Side-chain substitutions in a minibinder against a bacterial histidine phosphatase family protein

A helical glutamate, its negative charge set beside a patch of alanine and proline, distinguished the site studied on this bacterial histidine phosphatase family protein. The binder was a 90-residue helical miniprotein. All structures and binding effects described here were predicted by models, and none was measured in an experiment.

Target sequence: MNNEKTIIILIRHGETMANRDGIFRGRKDFPLNKNGILQAQQLAEHIAKKFSLDAIYSGPLSRTTETAAPVAEKFNIPLQIEPRLNNISLGSWEGVPYSEIERKYPEQYHLWLTEPEKLRIPDGETLADVRIRSVESVDESVRKHTGQTIALVSHRAVIKPLIAGLIGLPAPYFWKIHIDNAAYCIIYHNLERGFEIYQSNINSYLGQFVVEEGG

Starting binder sequence: MKYEDMTPKQQRQLELLRRELLVRAALALLMTDEEFEAETASLNRSPEERRARIREAVEEARKSKDPKIRAEVERLGAEYFAELDELEAS

Folding the sequences together gives this model.
Amino acid sequence: MNNEKTIIILIRHGETMANRDGIFRGRKDFPLNKNGILQAQQLAEHIAKKFSLDAIYSGPLSRTTETAAPVAEKFNIPLQIEPRLNNISLGSWEGVPYSEIERKYPEQYHLWLTEPEKLRIPDGETLADVRIRSVESVDESVRKHTGQTIALVSHRAVIKPLIAGLIGLPAPYFWKIHIDNAAYCIIYHNLERGFEIYQSNINSYLGQFVVEEGG
Amino acid sequence: MKYEDMTPKQQRQLELLRRELLVRAALALLMTDEEFEAETASLNRSPEERRARIREAVEEARKSKDPKIRAEVERLGAEYFAELDELEAS
């Protein structure tokens, strides 16, 4: 390996109806809504003006592939699927409105709102599980793409533990990091400094935002 | 799985997915929010059903009063069906 700087553009997928309507998502496959489609187009136009791009990877769910596709088109590069960027599994909470979980599991819902790093949902992943697999993926990617610029399209519940893992943030971190739908962060890597958060939550090209109040 | 590790058929399937997503994004501009939500409500459509719906939607777009949207949807639709033909031939 050499000491060349690798640039990672870390992108949250665009808006879905589940974001707008306050529904837990996990691995349930909610596609982009119309606003999310427009966000992905705005993102692609912006990225094309700001960066060269050597590769783009997406988690497998349609909301991430739909966000990644217009970016890949702008650079005429293949869209690649990276399963380790898939969303956190939330087990039986997947597809359930926040208000229903609050009613049925008030203590677990409170934990989600305050210390989600401690939350255990049967048949689901923890944020620590997600951190481990996403960091492994990024470590591999910087070795493969040394000195290049790559994009990774994923989910809020992957991006936050990934950032925490890359720069050593202890829990609680989840609600202390913010990223909007179709916004991105710039992460640098080289052998001397390791990972560096250069900018976070870049969203200047987006028009309309959903304010996600319940999680 | 990385792109370069895929078979040529797997690479074509991924290219077809990319083309499908671009066509759907262009068609979204012709729809109300309610129409688009109805269009995407089912996550259980078979590949054959999705292809049939894309064909119908491209035909509907030919009736759009906006010539820029007509041209964009026609171009993206043609690219999608050309890629589909190549996949089926492989």

In the starting model, the binder's R18 and R19 formed salt bridges with that glutamate, target E73. From the same first helix, L14, L21 and L22 lay against the target's L79/I81, T65/E66/A69 and P70/E73, respectively. Binder Y3 and F36 extended the interface on either side. Each mutant was made from and compared with the running best, initially the starting design, and substitutions were carried forward only where stated.

1. E4D with L22H was disfavored by the calculation. Binder E4 had paired with target K144, and L22 had rested on target P70 and E73. A shorter acid or a more polar ring might have disturbed these contacts, but the mutant had no reliable placement from which to judge.

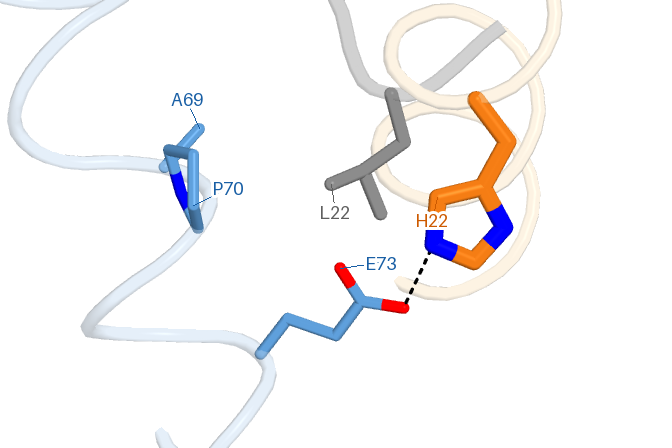
L22H is shown near target A69, P70 and E73, with the old side chain gray, the new one orange and target residues blue. The close-ups each come from a single predicted structure, whose polar contacts are dashed; the discussion ignores those that don't recur across predictions.

2. L21N with E37A gave a predicted loss. The substitutions removed a leucine lying against target T65, E66 and A69, and an acid paired with target R20. The binding mode became uncertain, and the cost could not be assigned to either change.

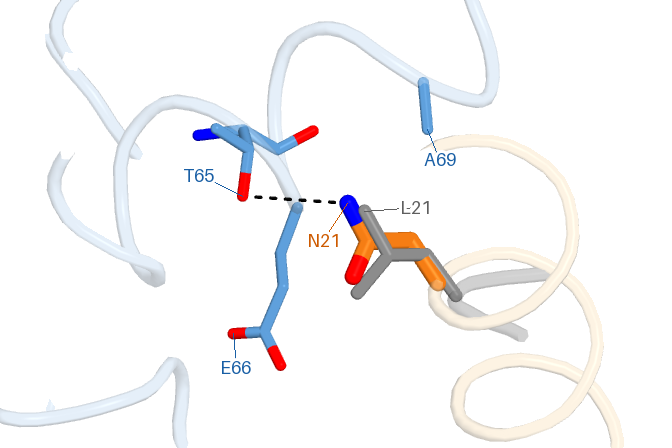
L21N is shown with target T65, E66 and A69.

3. L29Y scored below the running best. The leucine, in the binder's first helix, had only grazed target L38 and Q41. Tyrosine may have been too bulky there, although no dependable complex was obtained to confirm it.

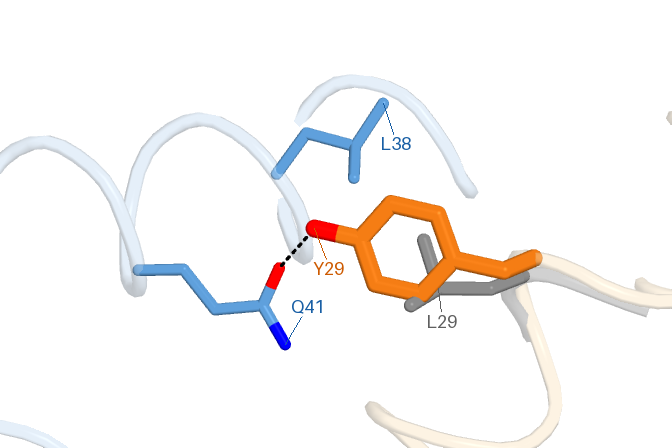
L29Y is shown with target L38 and Q41.

4. Y3W with F36G came out behind in the prediction. Binder Y3 had covered target P78 and Q80, while F36, in the second helix, lay against target N33, K34 and I37. Glycine offers no side chain for packing and tends to destabilize helices, a possible reason why the mutant could not be docked with confidence.

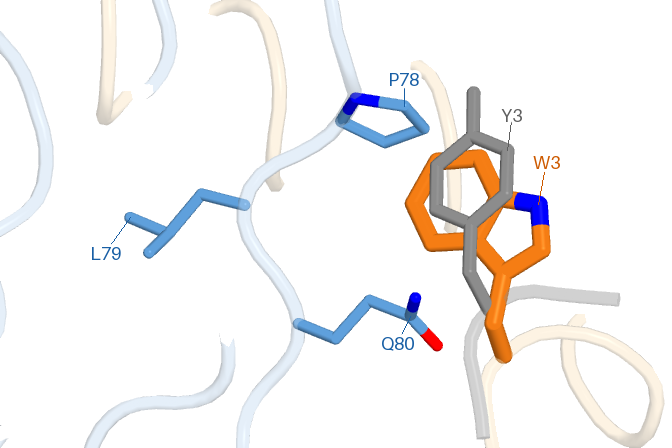
Y3W, laid onto the earlier design's pose, is shown with target P78, L79 and Q80.

5. With E4R and R18Y, the modelled interface deteriorated. Both original side chains had formed salt bridges, to target K144 and E73 respectively, and neither replacement had the charge to do so. The mutant's position on the target was unresolved.

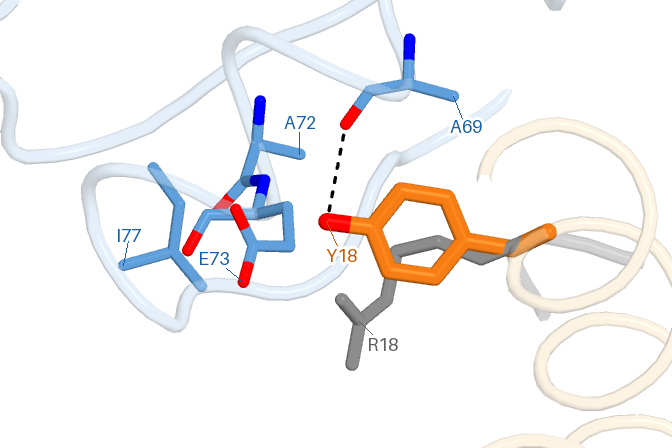
R18Y is shown with target A69, A72, E73 and I77.

6. M1L with A25P was disfavored in the prediction. Binder M1 had merely brushed target I81 and P83, as A25 had I37 and Q41. Proline lacks the amide hydrogen needed within a helix and may have distorted the first one, but no trustworthy arrangement emerged.

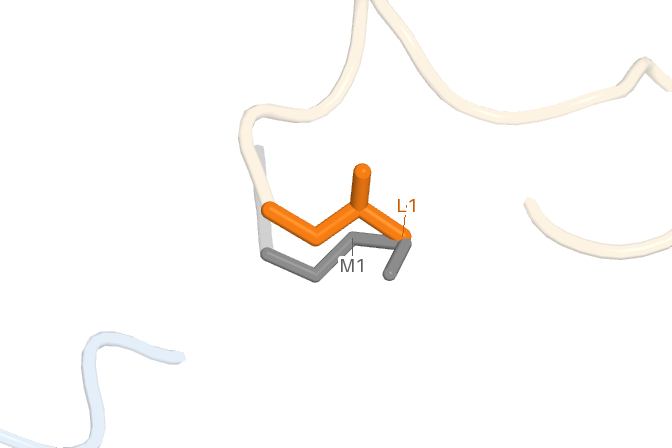
M1L is shown with no target residue close enough to be drawn.

7. L14Y produced a predicted loss. Leucine had nestled against target L79 and I81, an aliphatic pair that perhaps accommodated a large, polar-tipped ring poorly. This remained an inference, because the binder was not reliably placed.

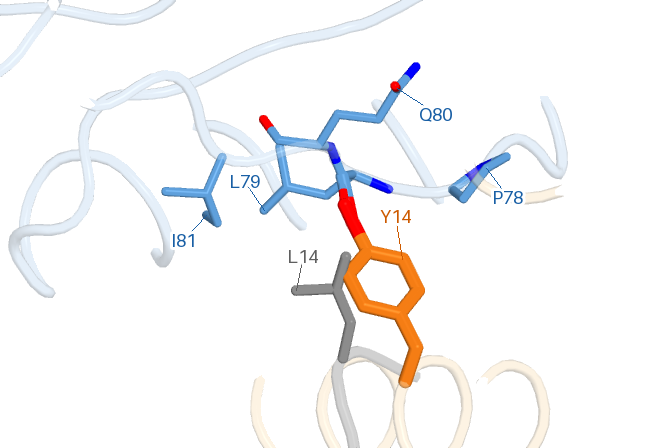
L14Y is shown with target P78, L79, Q80 and I81.

8. R18Q with K65D was favored by the calculation and became the running best. Position 18 exchanged its salt bridge with target E73 for hydrogen bonds to the backbone of target I77 and L79, which a neutral amide is well suited to make. Binder R75 now paired with E73, and L22 reached target A69. Binder position 65 had no persistent target contact in either form, making Q18 the likelier contributor, though it was not tested alone.

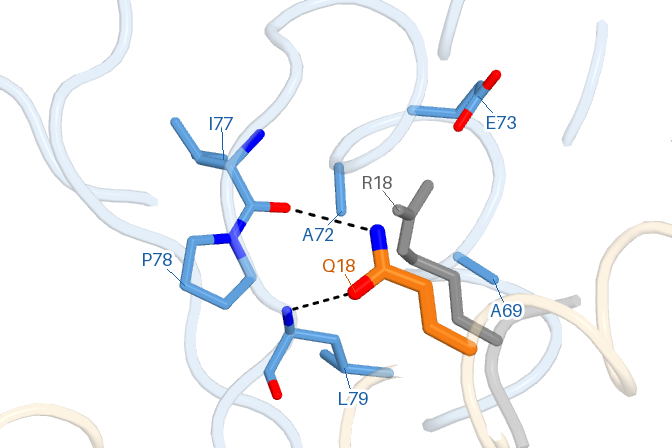
R18Q is shown with target A69, A72, E73, I77, P78 and L79.

9. Y3W with M31L scored below the running best. Binder W3 kept tyrosine's packing on target P78 and Q80 and its backbone hydrogen bond to Q80, while L31 kept the backbone bond to target K34. Binder R24 even gained a salt bridge with target E66, so the contacts did not explain the loss.

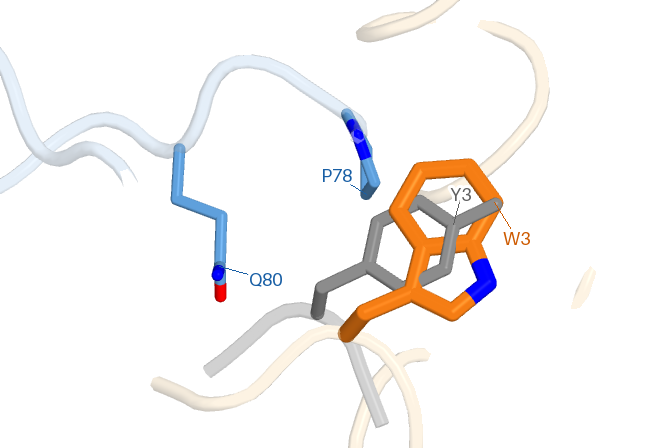
Y3W is shown with target P78 and Q80.

10. L21I gave a large predicted gain and was carried forward. In the running best, leucine had contacted target T65 and A69; isoleucine reached E66 as well, although binder Q18 lost its bond to the I77 backbone. This lone substitution changed shape without changing size, suggesting that branching near the backbone fitted the target helix more closely.

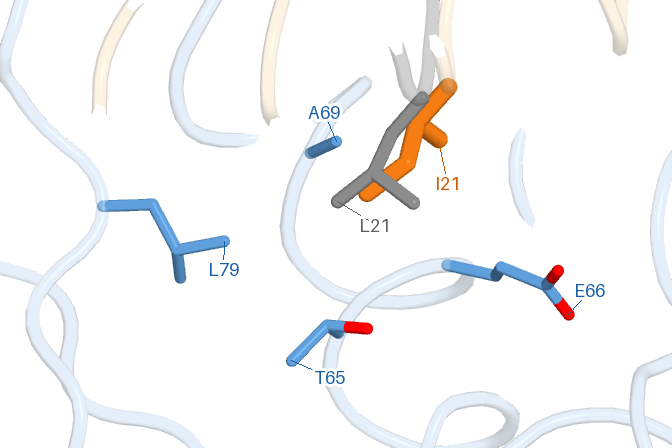
L21I is shown with target T65, E66, A69 and L79.

11. I21N with L29Y came out behind in the prediction. Binder N21 still touched target E66 and A69 and formed hydrogen bonds to T65, including its backbone, while Y29 lay on target L38 as leucine had. Binder Q18 and R24 gained bonds to the backbone of target A69 and L32. These polar additions may not have repaid the cost of burying an amide, but L29Y had also been disfavored alone.

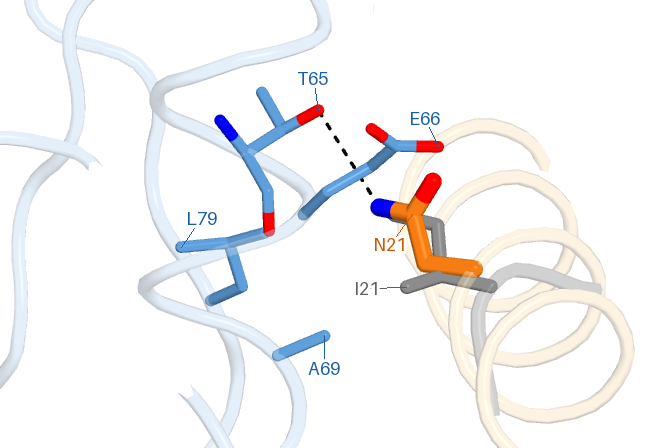
I21N is shown with target T65, E66, A69 and L79.

12. Q18D with L22A caused a large predicted loss, leaving no credible binding mode. Binder Q18 had bonded to the target's L79 backbone, and L22 had covered target A69, P70 and E73. Aspartate probably brought unwelcome negative charge near E73, while alanine would cover less of the patch; their effects were not separated.

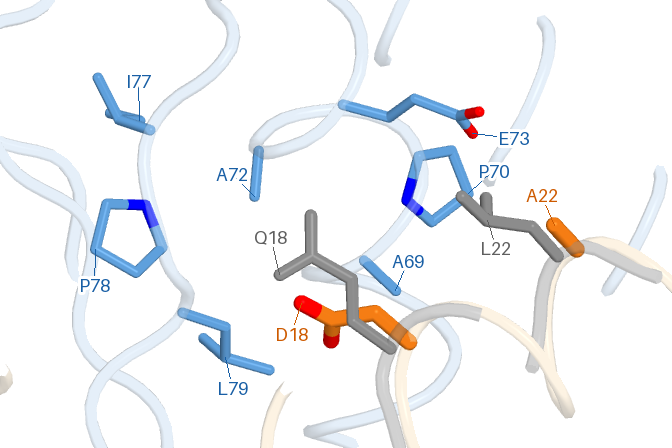
Q18D and L22A are shown with target A69, P70, A72, E73, I77, P78 and L79.

13. With T40V and R75K, the modelled interface improved, and both were retained. Binder V40, in the second helix, only skimmed target P31, as threonine had. In the fourth helix, R75 had by then only marginal contact with target E73, and lysine made none that persisted. Binder L29 now packed against target I37, but the contacts gave no clear explanation for the gain.

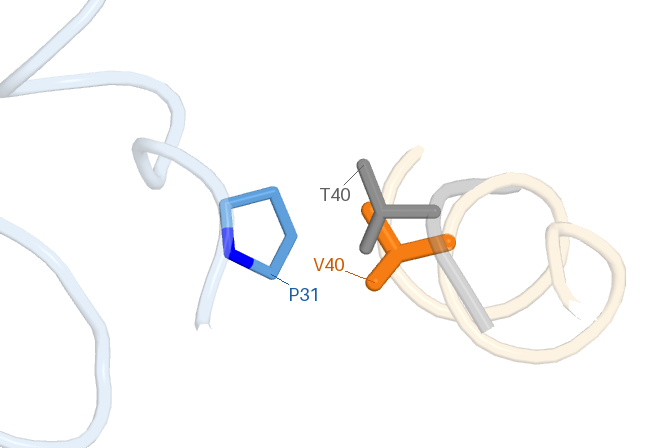
T40V is shown with target P31.

14. L29A left the prediction essentially unchanged and was not kept. Binder position 29 lost its packing against target I37, and L22 lost target A69, while binder E37 gained a salt bridge with target R20. The leucine thus appeared dispensable, unless the new ion pair compensated for it.

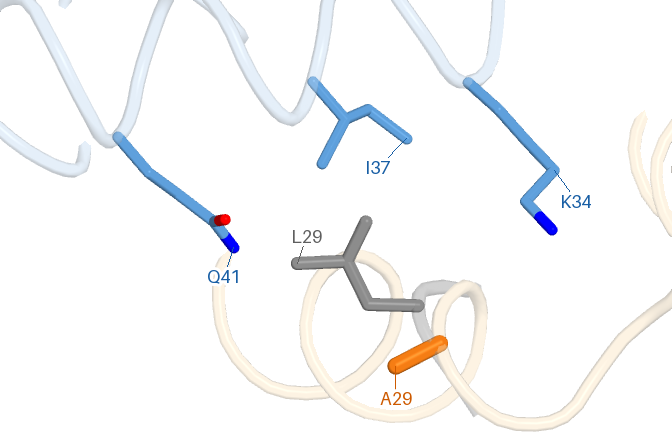
L29A is shown with target K34, I37 and Q41.

15. Y3S with F36E scored far below the running best. Binder S3 preserved the backbone bond to target Q80 but not the packing against P78 and Q80. Binder E36 touched only target K34, giving up N33 and I37, and L29 shifted from target I37 to L38. The aromatic surfaces probably mattered, though their individual shares were unknown.

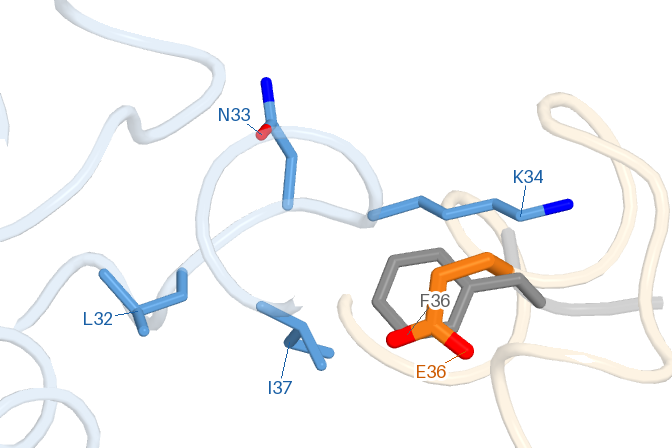
F36E is shown with target L32, N33, K34 and I37.

16. E15R was about neutral in the calculation and was not adopted. The glutamate, in the binder's first helix, had scarcely reached target P78, and arginine found no lasting partner. Tolerance of a charge reversal was consistent with a position facing mostly solvent.

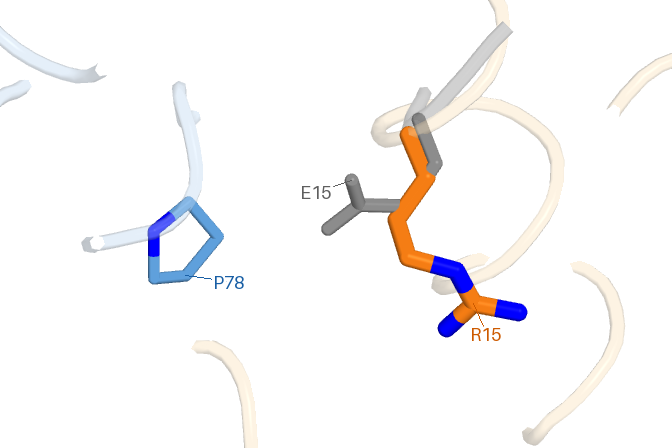
E15R is shown with target P78.

17. L22M scored level with the running best, which stayed in place. Methionine covered target A69, P70 and E73 as leucine had, and binder R24 gained a salt bridge with target E66. A flexible hydrophobic side chain of similar size apparently served this patch equally well.

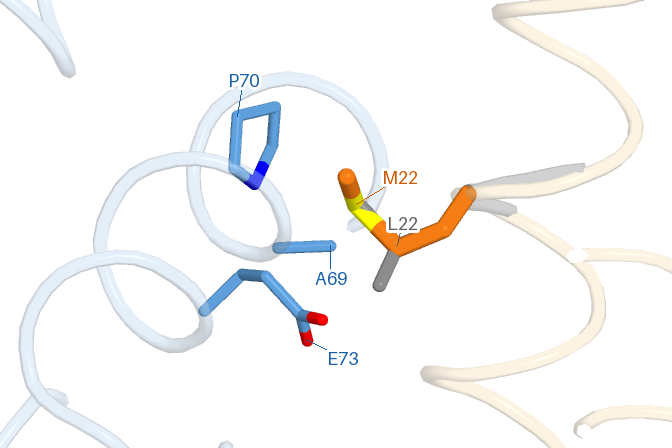
L22M is shown with target A69, P70 and E73.

18. I21A with F81L was strongly disfavored by the calculation. Binder A21 retained target E66 but lost T65 and A69, whereas binder position 81 had no regular target contact before or after. Binder R19 lost its salt bridge with target E73, and E79 its unfavorable proximity to that acid. New packing of Q18 on target A69, and salt bridges from R24 and E37 to target E66 and R20, did not compensate. Lost packing at position 21 was the likely cause, although F81L might have affected the binder's fold.

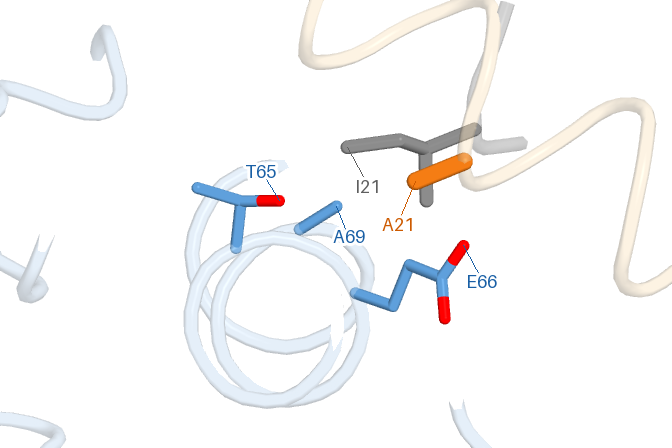
I21A is shown with target T65, E66 and A69.

The best design overall was mutant 13, which carried R18Q, L21I, T40V, K65D and R75K and scored far above the start. In its confidently predicted interface, binder Q18 hydrogen-bonded to target E73, so this glutamine's partner varied between models. Binder D33 paired with target K34, and binder E79 remained near the like-charged E73.

Final binder sequence: MKYEDMTPKQQRQLELLQREILVRAALALLMTDEEFEAEVASLNRSPEERRARIREAVEEARKSDDPKIRAEVEKLGAEYFAELDELEAS

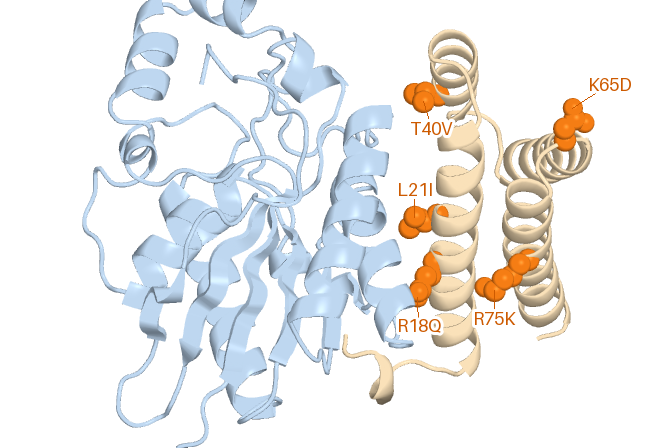
The final complex is shown with the target pale blue, the binder pale orange and side chains differing from the start as orange spheres.

Against this target, the predictions favored an interface centered on hydrophobic side chains of the binder's first helix. The clearest preference was isoleucine at position 21, against target T65, E66 and A69. Leucine or methionine suited position 22 over A69, P70 and E73, and leucine was preferred to tyrosine at position 14 beside L79 and I81. Paired substitutions suggested, less firmly, a neutral amide at position 18 and the aromatics Y3 and F36, over target P78/Q80 and N33/K34/I37 respectively. Binder R19 supplied a countercharge for E73, but was never varied. The calculations argued against tyrosine at position 29 and against designs with a small or polar residue at 21 or 22, an acid at 18, proline in the first helix, or the flanking aromatics removed. Extra salt bridges and hydrogen bonds did not rescue the predicted binding of mutants that gave up the isoleucine's packing.